# Side-chain replacements in a minibinder against Rho termination factor

Our target was the N-terminal region of Rho termination factor.

Target sequence: MSFTELKIADLKEVAETFGVDAKSLKSKQEIVAVLEEEGISYDMYVKLQKIEKVDIEIPESEKKKREGKKAKPDNSMLVKMERMNHSFQTMGYTFSQQHPFVAMSEEDAQRIFDTQDGFRLATPREAQEFYA

Starting binder: SEEEAFRRAFEEVRKEAERILAKHGNKLAFSMIENAMEMGIEKFREGGAEDGYLYILAEIAKLLRRYQERLGPAIREIIRALGRLFREFLRAQ

Structure prediction before any mutation:
Amino acid sequence: MSFTELKIADLKEVAETFGVDAKSLKSKQEIVAVLEEEGISYDMYVKLQKIEKVDIEIPESEKKKREGKKAKPDNSMLVKMERMNHSFQTMGYTFSQQHPFVAMSEEDAQRIFDTQDGFRLATPREAQEFYA
Amino acid sequence: SEEEAFRRAFEEVRKEAERILAKHGNKLAFSMIENAMEMGIEKFREGGAEDGYLYILAEIAKLLRRYQERLGPAIREIIRALGRLFREFLRAQ
């Protein structure tokens, strides 16, 4: 299968996904030409879709394994304090040098990042270790 | 080495993302991009450069959906920079 088999609307979605401007283009041939010029192949698009679907379809055994450890709250972010404060409190959360990681909602994380310096998200490896 | 070249290309993307997002003051979005880059290096080791690129792109596309109203143009600019630097990396190999 190739890009030429997709509808114009679908080709514009592909372009959007890869950050290519196709809004003003009116024909499939124009959109496909721009995608190819940008080095975007149909195979790359198919691989990307598979990556996104794998994130959604976690096997039940892996879900149970994840849930059987220190459970991660839904829609939470793990925020790390990199400040040298002994402790710091905000919005009912407490960071310390002994416990520099605090789980919180996305909304609360956004507020900390908007108002404070010296914070970052835990890396994926750090989150794995925290929730392990 | 190929991994070192990949890391340099993605450090350039990280710097460009920092520059672009500084105009909007969204430190959380930038931190999410940094995490995507770090995991992209692991995907490179597992499956090669295209797998690393596509993983990072998938993660940044999630940010586009999350922040489309506020940061849509900025995130699209980062996606374009990622694509350009990845193509430059491929040509150098």

All structures and outcomes here were computed rather than measured, with each effect judged by comparing the scores of predicted interfaces.

## Trial 1

We began with binder Arg76 to Pro, which left the modelled interface about level with the parent, meaning the best design so far. Arginine had formed a salt bridge with target Glu16, and proline made no lasting contact. That bridge may have been dispensable, or offset by shifts elsewhere. The starting design remained the parent.

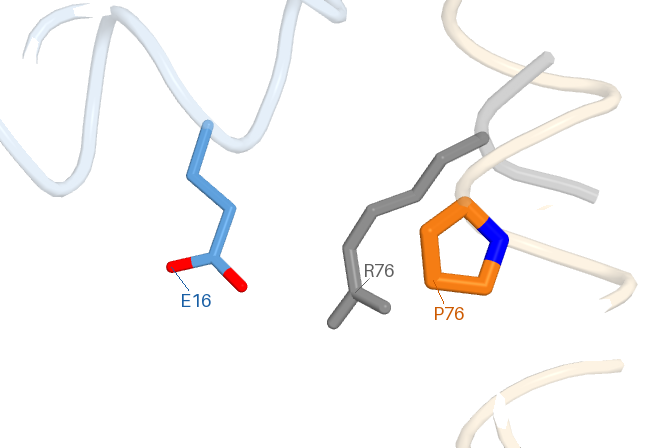
Binder Arg76 to Pro near target Glu16, with the old side chain gray, the new one orange and the target blue. The close-ups each come from a single predicted structure, whose polar contacts are dashed; the text counts only contacts that most of the models share.

## Trial 2

Binder Arg65 to Met came with Arg87 to Gln, and the design was far less likely to bind, by the model. Arg65 had only grazed target Glu52, but Arg87 had held target Glu38 through packing, a salt bridge and a backbone hydrogen bond. Losing two positive charges opposite acidic residues plausibly hurt, though the variant could not be placed reliably enough to tell.

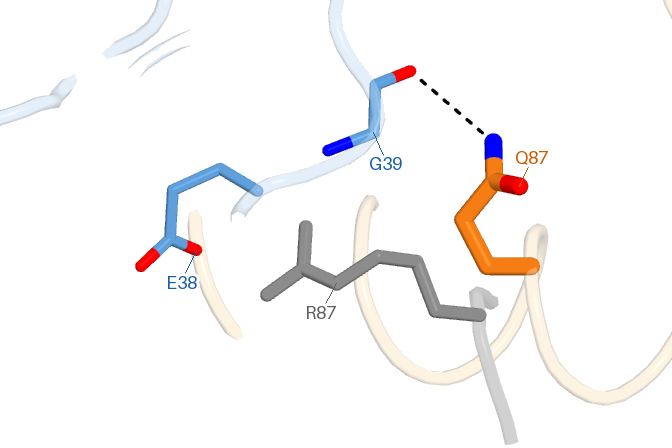
Binder Arg87 to Gln near target Glu38 and Gly39.

## Trial 3

With binder Glu50 to Ala and Ala58 to Thr, the modelled interface deteriorated. Position 50 gave up its salt bridge to target Lys47, while threonine pressed against target Ile51, which alanine had merely brushed. Either the lost charge or the added bulk could have been responsible.

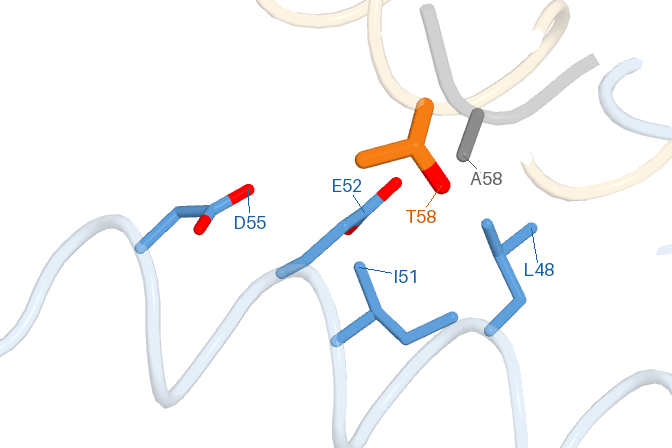
Binder Ala58 to Thr near target Leu48, Ile51, Glu52 and Asp55.

## Trial 4

Binder Asn26 to Ala and Ser31 to Ala made little difference to the score and were not kept. Asparagine's hydrogen bond to target Gln110 disappeared, as did serine's to the backbone of target Leu121, although Ala31 still rested against that leucine. Neither bond appeared essential.

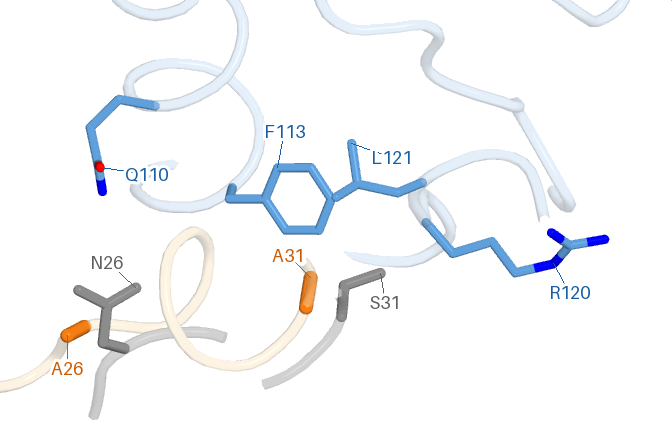
Binder Asn26 to Ala and Ser31 to Ala near target Gln110, Phe113 and Leu121.

## Trial 5

Next came binder Asp51 to Glu with Arg87 to Tyr, a pair predicted to destabilize the complex. Glutamate preserved the charge at 51 but lost the salt bridge to target Lys47, and tyrosine kept none of arginine's hold on target Glu38. Again a setback accompanied the loss of Arg87, and again a second replacement clouded the cause.

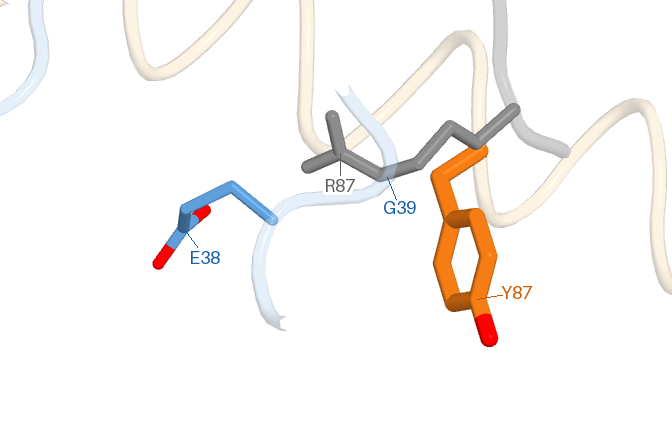
Binder Arg87 to Tyr near target Glu38 and Gly39.

## Trial 6

Binder Ala61 to Arg improved the modelled interface. Alanine had made no steady contact, whereas arginine lay against target Thr17 and Glu52 and formed a salt bridge with the latter. Its length and positive charge probably suited an acidic partner beyond alanine's reach. This design became the parent.

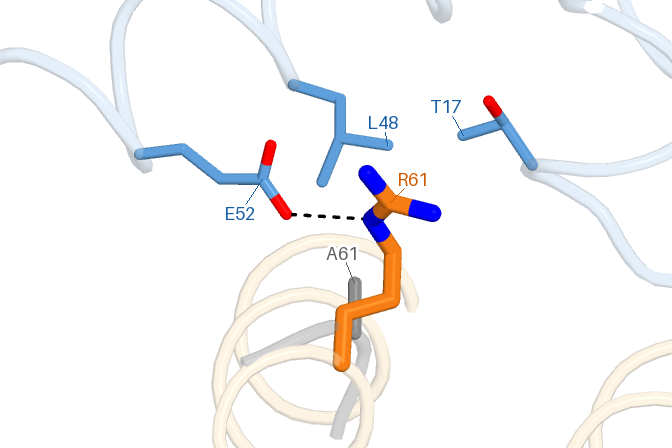
Binder Ala61 to Arg near target Thr17, Leu48 and Glu52.

## Trial 7

Binder Ile56 to Val together with Arg66 to Lys was superior by the score, and both passed into the parent. Position 56 had no regular target contact before or after. Lysine kept arginine's salt bridge to target Glu106 without its packing, and elsewhere binder Met39 settled against target Pro124. These shifts did not clearly explain the gain.

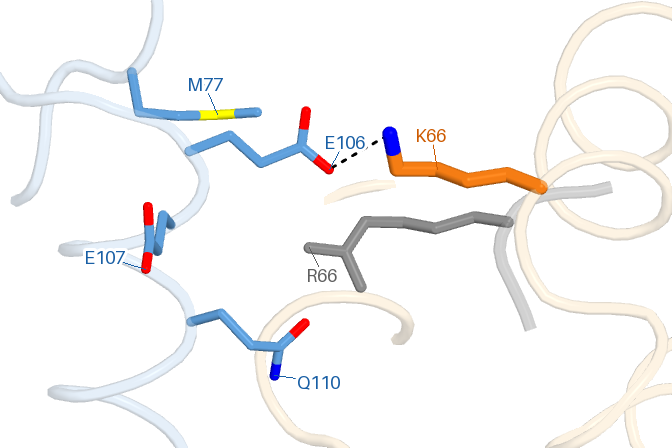
Binder Arg66 to Lys near target Glu106, Glu107 and Gln110.

## Trial 8

Binder Leu28 to Tyr made binding less likely, by the model. Leucine had nestled among target Gln110, Phe113 and Leu121. Tyrosine kept those neighbours, reached target Met77 and hydrogen-bonded to target Glu106, but binder Lys27 lost its hydrogen bond to the backbone of target Phe113. For all its added contacts, the larger ring may have unsettled the local fit.

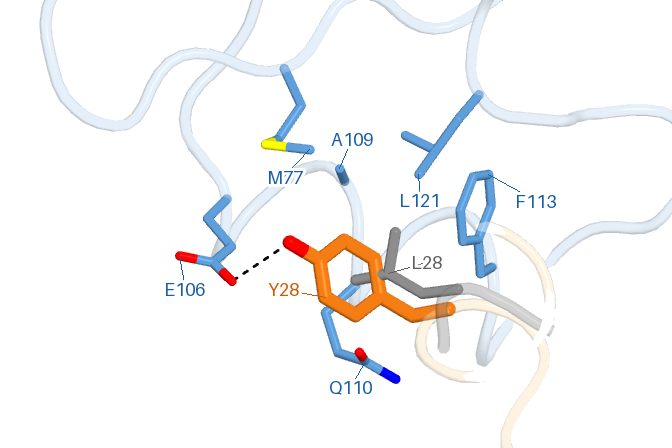
Binder Leu28 to Tyr among target Met77, Glu106, Gln110, Phe113 and Leu121.

## Trial 9

Binder Asn26 to Ala, this time with Gln68 to Arg, was predicted to stabilize the complex, giving us a new parent. Asn26, in a loop, had only skimmed target Gln110, and neither new side chain engaged the target consistently. The contacts offered no explanation, and neither replacement could be credited alone.

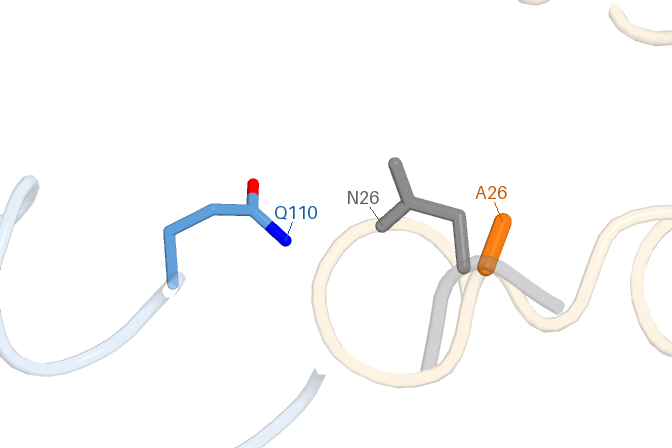
Binder Asn26 to Ala near target Gln110.

## Trial 10

After binder Ala9 to Met and Glu88 to Arg, the score was essentially unchanged, and the parent stayed. Neither position held on to the target in either form, which probably explained why even a charge reversal passed quietly.

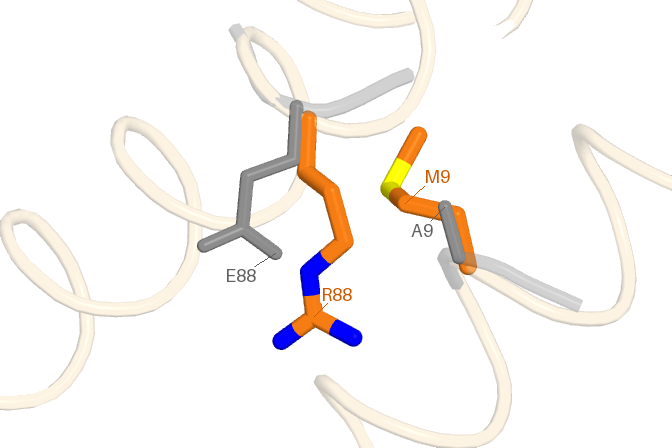
Binder Ala9 to Met and Glu88 to Arg, with no target residue near enough to draw.

## Trial 11

Binder Tyr67 to Leu and Ile79 to Tyr proved inferior by the score. Position 67 lost its hydrogen bond to target Gln110. At 79, where isoleucine had hardly reached the target, tyrosine hydrogen-bonded to target Glu16 and lay against target Gly19. Those additions either failed to repay the loss or carried a cost of their own.

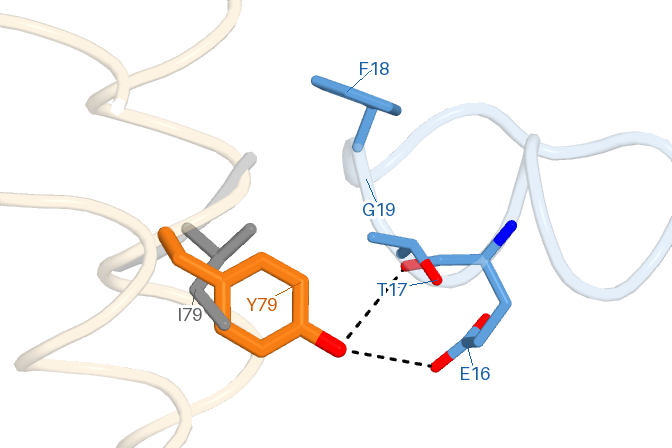
Binder Ile79 to Tyr near target Glu16, Thr17, Phe18 and Gly19.

## Trial 12

With binder Leu57 to Tyr, the modelled interface deteriorated. Tyrosine retained leucine's packing against target Phe18 and Leu48 and added a hydrogen bond to the Phe18 backbone. Meanwhile, binder Tyr53 lost touch with that same phenylalanine, suggesting that the new ring crowded this hydrophobic patch.

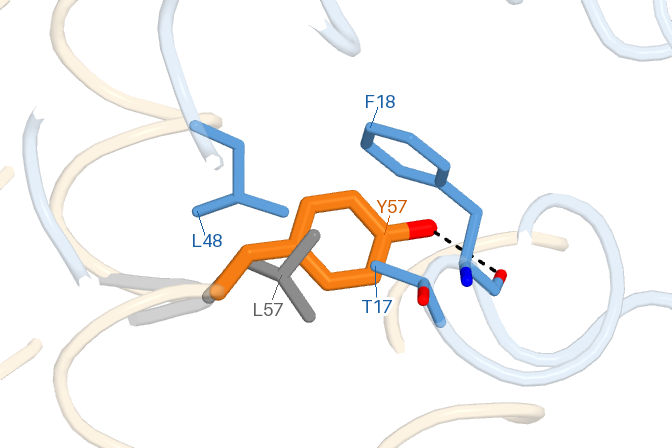
Binder Leu57 to Tyr near target Thr17, Phe18 and Leu48.

## Trial 13

Binder Leu57 to Ile, paired with Arg76 to Asn, was about as likely to bind as the parent, by the model, and was not adopted. Isoleucine held target Leu48 but let go of target Phe18, so a similarly sized aliphatic residue seemed tolerable. Asparagine dropped the salt bridge to target Glu16, which once more looked expendable.

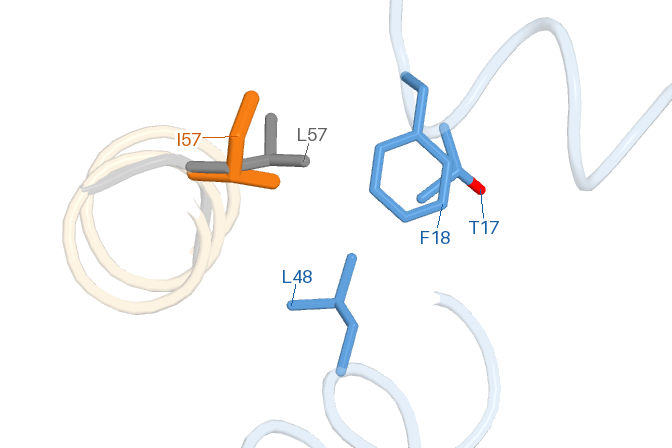
Binder Leu57 to Ile near target Thr17, Phe18 and Leu48.

## Trial 14

Binder Leu28 to Phe and Lys62 to Arg were predicted to destabilize the complex severely. Phenylalanine gained target Glu106 and Ala109 but lost target Leu121. Arginine, despite its matching charge, lost lysine's packing and salt bridge with target Asp55. The result fitted a dislike of aromatic rings at 28, though the broken bridge could have mattered as much.

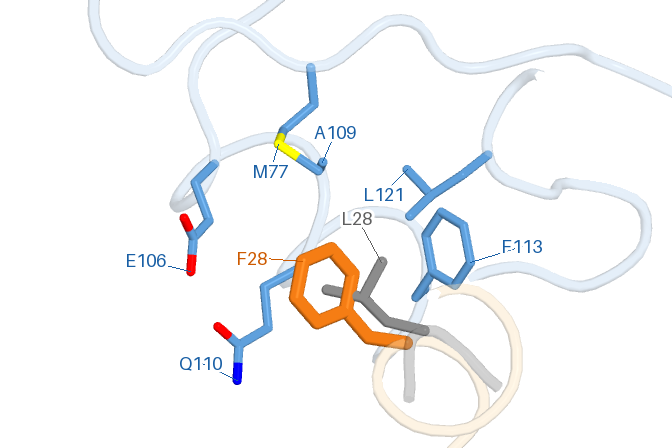
Binder Leu28 to Phe among target Met77, Glu106, Ala109, Phe113 and Leu121.

## Trial 15

Then came binder Ala58 to Val with Arg61 to Thr, far inferior by the score. Threonine scarcely reached target Thr17 and Glu52, and arginine's salt bridge was gone. Valine leaned on target Ile51 and Glu52, which alanine had only grazed. Losing arginine probably hurt, and branching at 58 may have added to the cost.

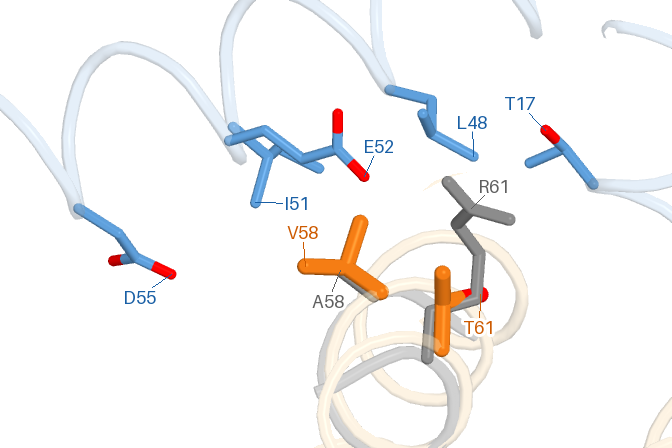
Binder Ala58 to Val and Arg61 to Thr near target Thr17, Ile51 and Glu52.

## Trial 16

On its own, binder Arg61 to Ile left the design less likely to bind, by the model. Isoleucine found target Leu48 but gave up target Thr17 and the salt bridge to target Glu52. A hydrophobic contact apparently could not substitute for arginine's reach and charge.

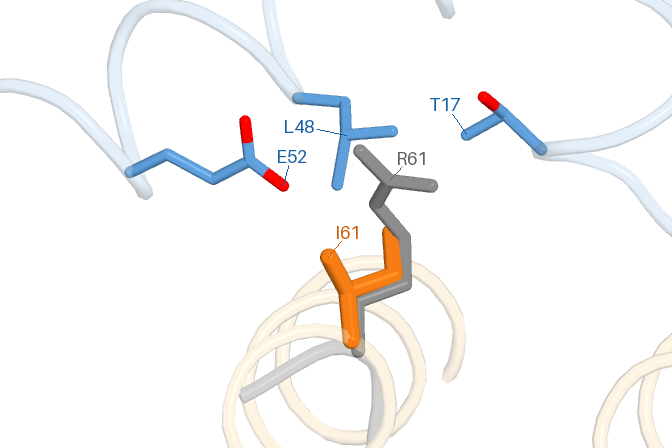
Binder Arg61 to Ile near target Thr17, Leu48 and Glu52.

## Trial 17

With binder Tyr67 to Phe and Arg87 to Lys, the modelled interface held roughly steady, so the parent was retained. Phenylalanine lacked the hydroxyl that had bonded to target Gln110, at no evident cost. Lysine preserved both the packing and the salt bridge with target Glu38, suggesting that either long, positive side chain could serve.

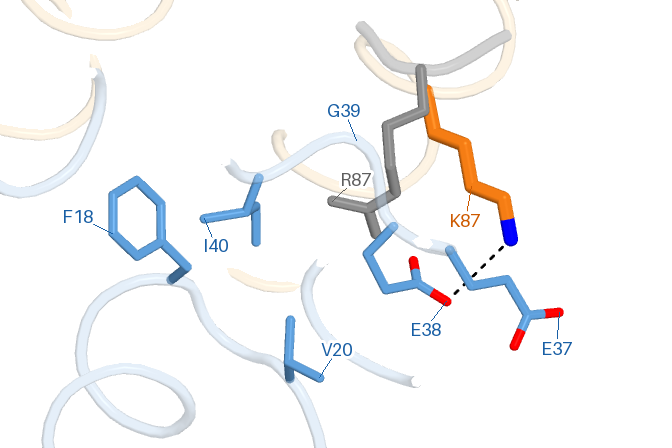
Binder Arg87 to Lys near target Glu37, Glu38 and Gly39.

## Trial 18

Binder Leu54 to Tyr was predicted to destabilize the complex. Tyrosine stayed against target Met44 and Lys47 but traded target Phe18 for Ile51. Binder Tyr53 also lost target Phe18, and binder Glu50 lost target Met44. As at 57, the ring seemed to disturb its neighbours, despite new contacts farther away.

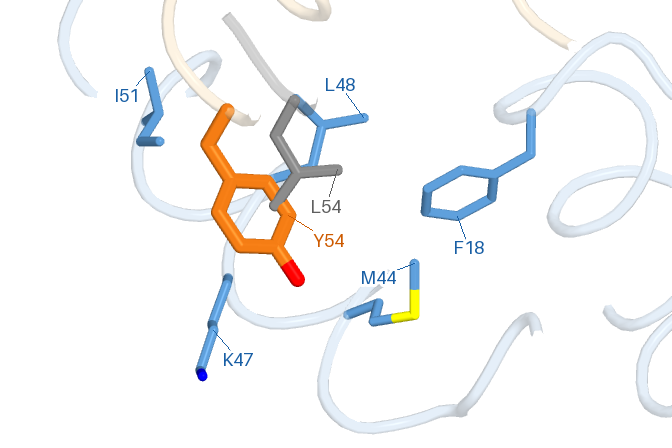
Binder Leu54 to Tyr near target Phe18, Met44, Lys47 and Ile51.

## What the predictions favored

The best design overall came from trial 9 and was far superior to the start by the score. It carried Asn26 to Ala, Ile56 to Val, Ala61 to Arg, Arg66 to Lys and Gln68 to Arg.

Final binder: SEEEAFRRAFEEVRKEAERILAKHGAKLAFSMIENAMEMGIEKFREGGAEDGYLYVLAEIRKLLRKYRERLGPAIREIIRALGRLFREFLRAQ

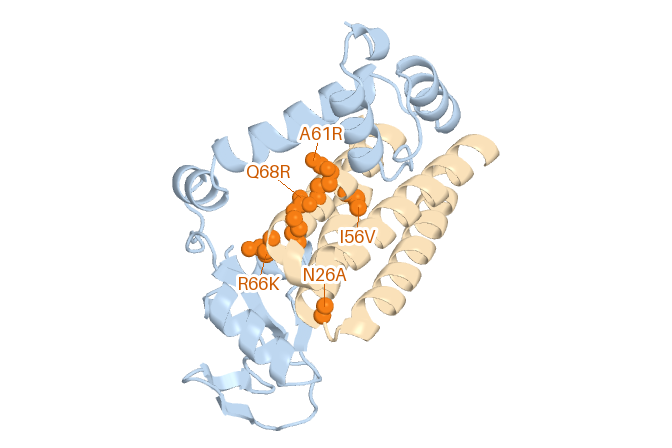
The final complex, with the target pale blue, the binder pale orange and side chains that differ from the start as orange spheres.

So what did this target want? The predictions favored long, positive side chains on the binder's third helix, facing the target's acidic residues. Binder Arg61 opposite target Glu52 was the clearest case. Paired replacements gave weaker support for lysine at 62 opposite target Asp55, lysine at 66 opposite target Glu106, and arginine or lysine at 87 opposite target Glu38.

They also favored aliphatic side chains on two hydrophobic patches. Binder Leu28 sat among target Met77, Phe113 and Leu121, while binder Leu54 and Leu57 covered target Phe18, Met44 and Leu48, with isoleucine apparently acceptable at 57. Around the first patch, binder Lys27 and Asn35 hydrogen-bonded to the target backbone, though neither was varied.

What the predictions disfavored was an aromatic ring at binder position 28, 54 or 57, the loss of arginine at 61 and, less certainly, a neutral residue at 87 or a branched one at 58. Extra hydrogen bonds did not rescue a side chain that appeared to fit poorly.